# Substitutions in a minibinder for dynein regulatory complex protein 9

The target is dynein regulatory complex protein 9 from Obtectomera, possibly one domain of it: MFESGISDLETHNKLDATRNAKAQLCYAEKWINATAEAVDLRFQIKPTPLPNENHERRVHGEIARTYELQTMEREELLEQWKIRYAENTARISRHVTEQREKLRVTSARRLELQKLYNLHAGEMRAWLTFKRERAARLAREERAKAAATRIQSWWRGMMVRRALGAFKHLRNSKKSAVKKKK

The starting binder, the first baseline, is: SSPKMRMVAMQFETLGAMQQEVIRLRRMMAESDSEEEAAELQQQARDVLAAMRRLAASIRRTLQ

Computed backbone of the complex, before any changes:
Amino acid sequence: MFESGISDLETHNKLDATRNAKAQLCYAEKWINATAEAVDLRFQIKPTPLPNENHERRVHGEIARTYELQTMEREELLEQWKIRYAENTARISRHVTEQREKLRVTSARRLELQKLYNLHAGEMRAWLTFKRERAARLAREERAKAAATRIQSWWRGMMVRRALGAFKHLRNSKKSAVKKKK
Amino acid sequence: SSPKMRMVAMQFETLGAMQQEVIRLRRMMAESDSEEEAAELQQQARDVLAAMRRLAASIRRTLQ
Repeated sequence: MFESGISDLETHNKLDATRNAKAQLCYAEKWINATAEAVDLRFQIKPTPLPNENHERRVHGEIARTYELQTMEREELLEQWKIRYAENTARISRHVTEQREKLRVTSARRLELQKLYNLHAGEMRAWLTFKRERAARLAREERAKAAATRIQSWWRGMMVRRALGAFKHLRNSKKSAVKKKK
Repeated sequence: SSPKMRMVAMQFETLGAMQQEVIRLRRMMAESDSEEEAAELQQQARDVLAAMRRLAASIRRTLQ
């Protein structure tokens, strides 16, 4: 609704500009091909003789100077384009180099994280294995201690029975009364 | 005008400068007394025309 005939006119002008550019390109391409053929055959453009030599010479001089000025202007624009192209190419090259460096850094970071993960996973497995082995060892020690306690209790029972029923003598033994606590 | 059409306009200006250089080289070929010089100028004209073809192709790609 806010778009007016200005937008339609601008679209129409763009289509005309593109059409004109394509026509100009077509003419340029034909000129290039025709001139390339003439250059290969060494065609020469013969000037048409003019009635007044001094007038023609002056006109040619003015035309030549005009072309020289246009040539100088075009050469300057070409040089500016070359500089801009070089700058853009350098910018793109720096961007590519920067992206390659980021990829290298990221890849190295991923590798280091993988190494760190593998190391920690190995340390965790070793720690769990150590804990299991320690628990098993302590369990074996408890079983051996329990078995030794049963043997000692059996021995104490045997010593009491032997002392009571033996060929001799019950003696009130002053045994080590202080044993280690538990 | 669009940035595309501004670039095309610059390219046509450059093409025109190259055209003038070819015209200059052909005039020098016609005025040369030396066959060696004429052959050198002919090659220079061929080189400029080849550059013009590349630029025209670039313009055509831009106008697609």

All structures here are computed, and the binding outcomes are derived from them rather than measured.

1. What does E13P+A38V+R46Q+L63K do, when binder R46 forms a salt bridge with target D40, L63 rests on target A21 and K22, and the other two lack steady contacts? It is predicted to be severely damaging. No reliable complex emerges, perhaps because proline disrupts the binder's first helix while two interface residues also change.

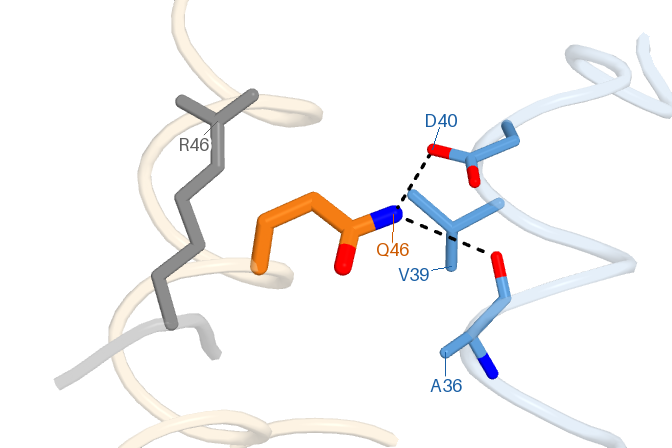
R46Q is shown with the old side chain gray, the new one orange, and target A36, V39 and D40 blue. These views use one predicted model apiece and draw its polar contacts as dashes; the text follows the consensus of the predictions, so the two can differ.

2. Binder Q19 lies against target W31, and A38 has no regular partner. How does Q19M+A38S fare? Predicted binding is essentially unchanged, and the baseline stays. The binder shifts, with M19 still on target W31 and S38 grazing target R42, so methionine seems to add little in this arrangement.

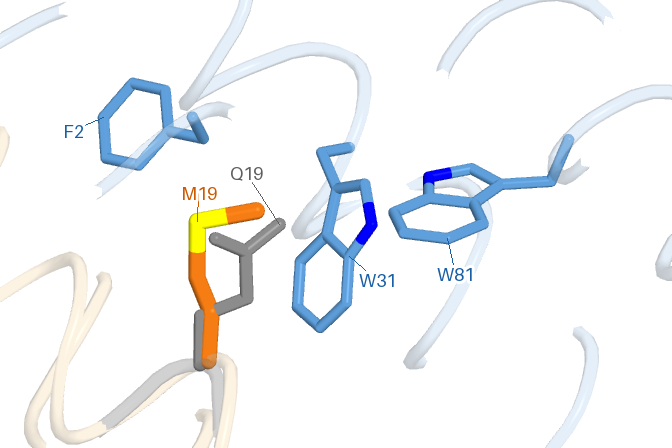
Q19M is shown with target F2, W31 and W81.

3. What follows from F12L+A39E, given that F12 covers target A21, Q24 and L25 and A39 brushes target R42? The pair is predicted to be tolerated but is not kept. In a shifted pose, L12 retains target A21 and Q24, while E39 still brushes R42. A smaller hydrophobic side chain apparently suffices at position 12.

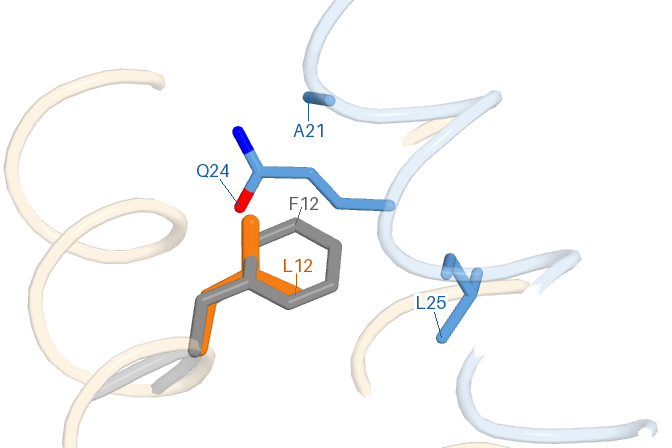
F12L appears with target A21, Q24 and L25.

4. Binder V22 touches target W31, and L49 sits against target I32, T35, A36 and V39. Does V22T+L49M matter? It is expected to make little difference and is set aside. As the binder moves, T22 keeps target W31, M49 trades target V39 for W31, and binder M29 reaches target R42. Flexible, nonpolar methionine plausibly stands in for leucine.

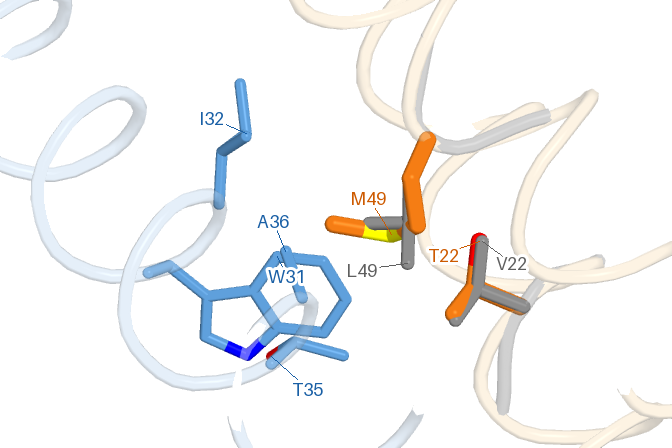
V22T+L49M is drawn with target W31, I32, T35 and A36.

5. How does A30V+E35D compare, when A30 skims target Q44 and E35 forms a salt bridge with target R42? Predicted binding is about the same, so the baseline holds. In the shifted complex, V30 grazes target R42 and D35 grazes target P47. A new salt bridge from binder E13 to target R84 may offset the lost one.

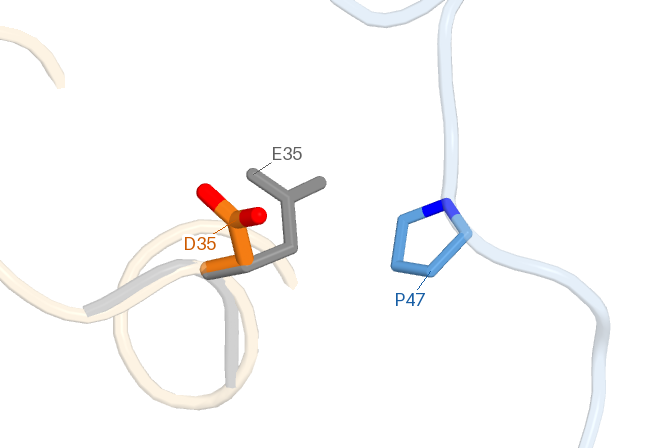
E35D is shown with target P47.

6. Binder R26, Q42 and L49 all contact target V39; Q42 also hydrogen-bonds to target R42, L49 covers target I32, T35 and A36, and R60 meets target L25 and E29. What about R26S+Q42T+L49F+R60E? This mutant is expected to hurt greatly, and it has no dependable pose. Glutamate at position 60 could repel target E29, formerly a salt-bridge partner, but no substitution is isolated.

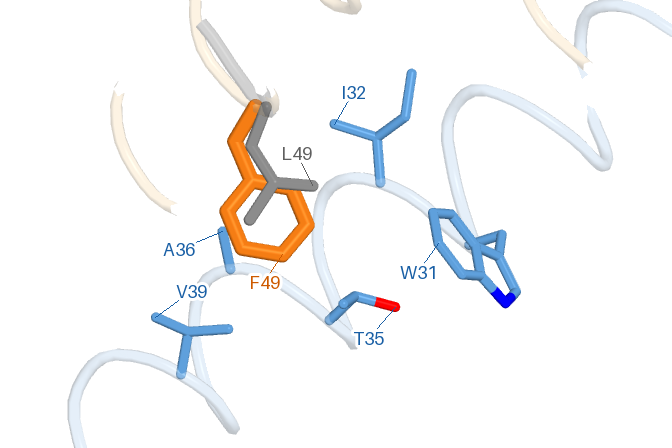
L49F is overlaid on the baseline pose with target W31, I32, T35, A36 and V39.

7. What happens with A39K+A56E, where A39 lightly touches target R42 and A56 lightly touches target L25, E29 and I32? Predicted binding is reduced. The binder relocates: E56 contacts target L103, hydrogen-bonds to S107 and pairs with R110, while K39 skims target M124 and L128. Glutamate may be too large or too negative for the original site near target E29.

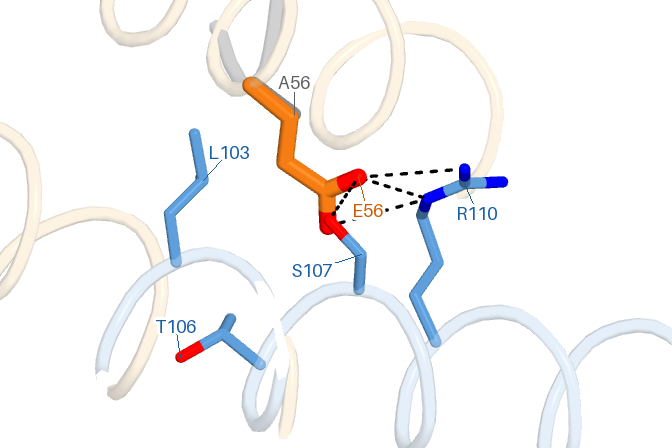
A56E appears with target L103, T106, S107 and R110.

8. Binder R26 leans on target V39, while E36 has no lasting contact. What is the effect of R26M+E36R? It is predicted to be advantageous and becomes the baseline. M26 contacts both target T35 and V39, and binder M29 meets target R42. Since R36 remains free, a better nonpolar fit at position 26 is plausible, though the substitutions are not tested separately.

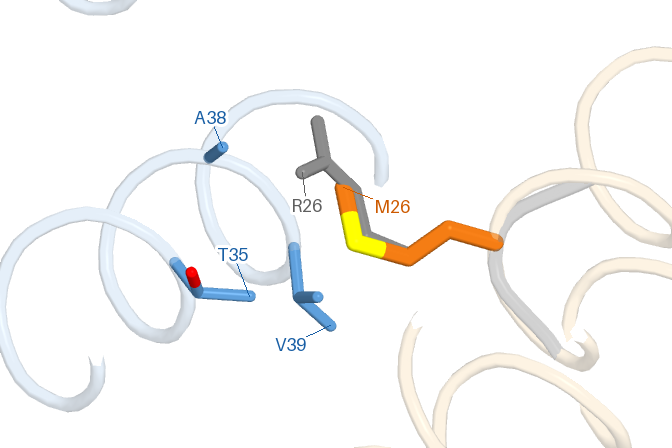
R26M is drawn with target T35, A38 and V39.

9. With M29 against target R42 and A38 just reaching it, how does M29V+A38S do? The pair is expected to hurt and is dropped. Neither new residue holds a contact. The binder shifts, and although its R46 gains target V39, its Q42 and A45 lose interactions there and its M26 leaves target T35. Shorter valine may fail to support this pose.

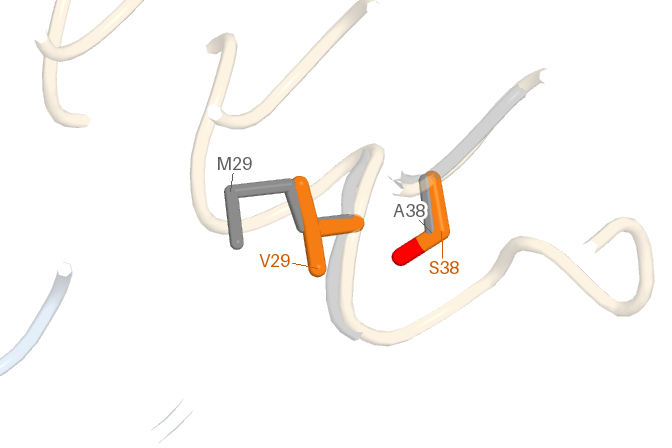
M29V+A38S is shown, with no target residue close enough to draw.

10. Binder F12 covers target A21, Q24 and L25, L15 grazes target A28, M29 meets target R42, and R46 pairs with target D40. Where does F12W+L15I+M29H+R46Q lead? Predicted binding is sharply reduced, with no trustworthy placement. Tryptophan may crowd the site, and R46Q removes a salt bridge as in mutant 1, but the cause remains unresolved.

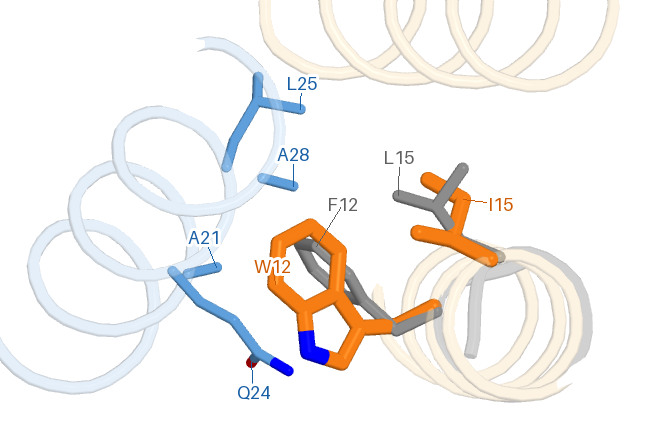
F12W+L15I is overlaid on the baseline pose with target A21, Q24, L25 and A28.

11. What does E35M+L49Y bring, now that E35 lacks a steady partner and L49 lies on target I32, T35 and A36? It is predicted to be strongly damaging. In a shifted pose, Y49 contacts only target A36 and V39, M35 brushes target K46, and binder M26 loses target T35. An aromatic ring may be too bulky at position 49, consistent with mutant 6.

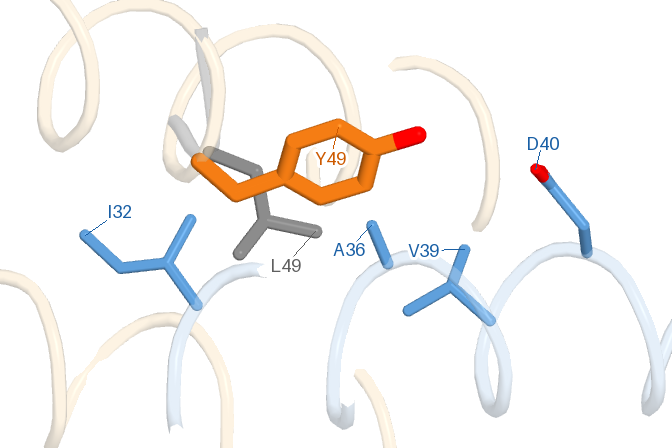
L49Y appears with target I32, A36, V39 and D40.

12. Binder Q19 touches target W31, E35 is free, R53 lies on target I32 and hydrogen-bonds to N33, and I59 meets target L25. How does Q19M+E35M+R53K+I59T fare? Predicted binding is improved, making this the baseline. The pose changes: M19 nestles among target A28, W31, L78 and W81, and M35 against target E56, V59, H60 and I63. K53 keeps target I32 without the hydrogen bond, and T59 keeps target L25. Binder F12 adds target W81 and Y85 and binder Q20 adds L78, though M26 loses target T35. Broader nonpolar burial probably helps, yet each methionine has appeared before without benefit, so neither earns sole credit.

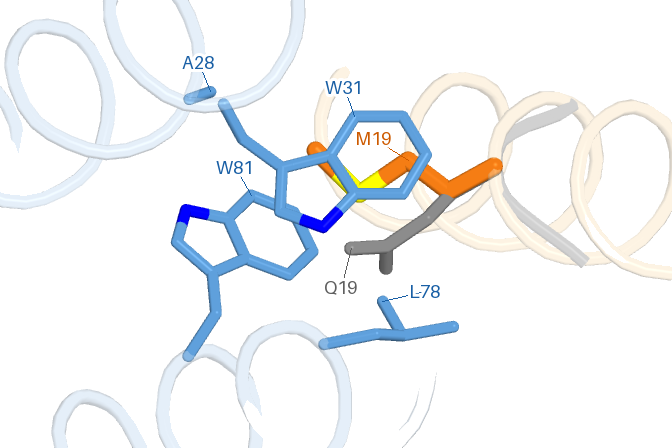
Q19M is drawn with target A28, W31, L78 and W81.

13. What comes of S34T+Q42L, when loop residue S34 skims target H60, and Q42 contacts target V39 and I45 and hydrogen-bonds to the V39 backbone? It is expected to hurt badly, and no credible complex is modelled. A leucine side chain cannot make that hydrogen bond, although the loop substitution could also be responsible.

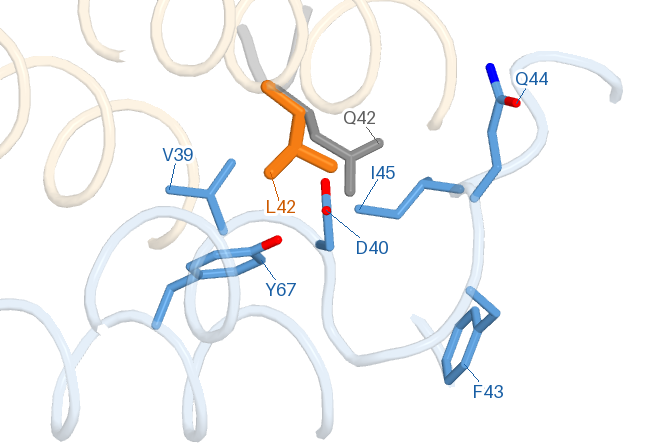
Q42L is overlaid on the baseline pose with target residues including V39, I45 and Y67.

14. Binder S34 still skims target H60, and K53 rests on target I32. What does S34V+K53I do? Predicted binding is greatly reduced, leaving the pose uncertain. As in mutant 13, a beta-branched residue may strain the loop, or isoleucine may poorly replace the long, charged side chain at position 53.

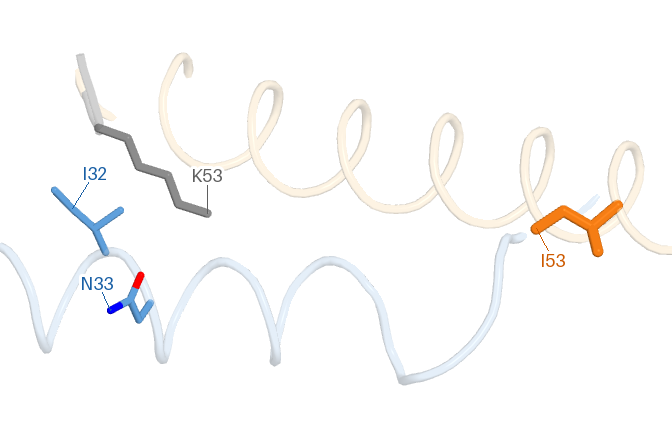
K53I is overlaid on the baseline pose with target I32 and N33.

15. How does M19R+M35P compare, given that M19 contacts target A28, W31, L78 and W81, and M35 contacts target E56, V59, H60 and I63? The mutant is predicted to be highly damaging and cannot be placed reliably. Arginine likely brings charge into a hydrophobic pocket, while proline lacks methionine's reach.

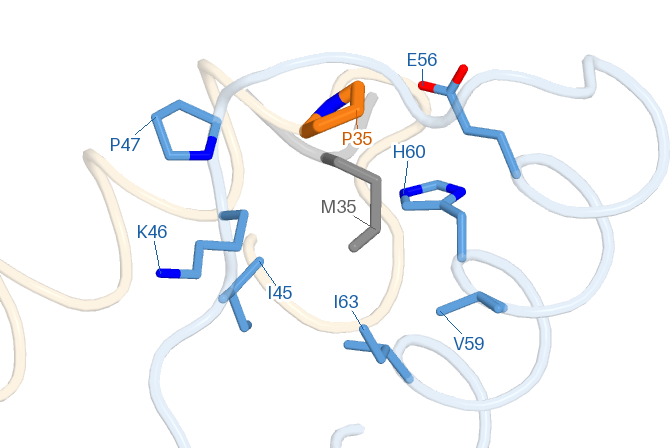
M35P is overlaid on the baseline pose with target residues including E56, V59, H60 and I63.

16. Binder M29 now lies against target Y67, and K53 against target I32. What is the result of M29V+K53R? It is expected to help and is kept. V29 holds target Y67, R53 keeps target I32 and restores the hydrogen bond to N33, and binder M26 and A38 gain target Y67 and I45, respectively. The restored bond may contribute, and valine may fit here because it faces a different partner than in mutant 9.

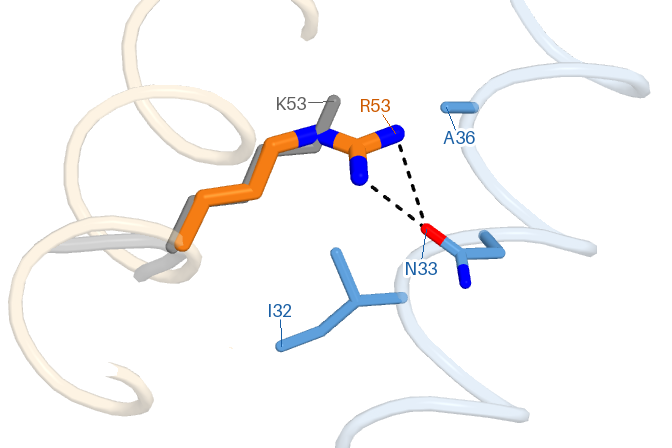
K53R appears with target I32, N33 and A36.

Mutant 16 is the best design overall, with predicted binding greatly improved over the start. It carries Q19M+R26M+M29V+E35M+E36R+I59T: SSPKMRMVAMQFETLGAMMQEVIRLMRMVAESDSMREAAELQQQARDVLAAMRRLAASTRRTLQ

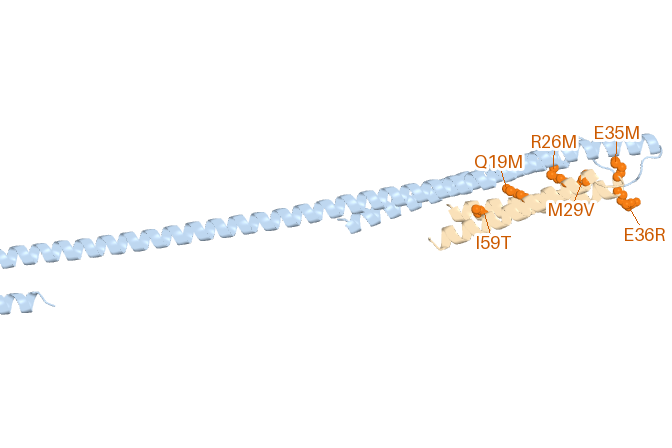
The final complex shows the target in pale blue and the binder in pale orange, with side chains that differ from the start as orange spheres.

The predictions favor a largely nonpolar face on the binder's first helix: F12 against target L25, W81 and Y85, M19 among target W31, L78 and W81, V22 and I23 on target W31, and M26 and V29 on target Y67. On the second helix, they favor methionine at 35 against target I45, V59 and I63, and an aliphatic residue such as leucine at 49. Polar side chains complete the modelled interface: binder Q42 hydrogen-bonds to target Y67 and the V39 backbone, R53 hydrogen-bonds to target N33, and R46 and R60 form salt bridges with target D40 and E29.

The predictions disfavor mutants with helical prolines, aromatic rings at binder position 49, arginine at 19, glutamate at 56 or 60, beta-branching at 34, or loss of Q42 or R46. Each of these comes with other substitutions, so the individual cautions remain inferences.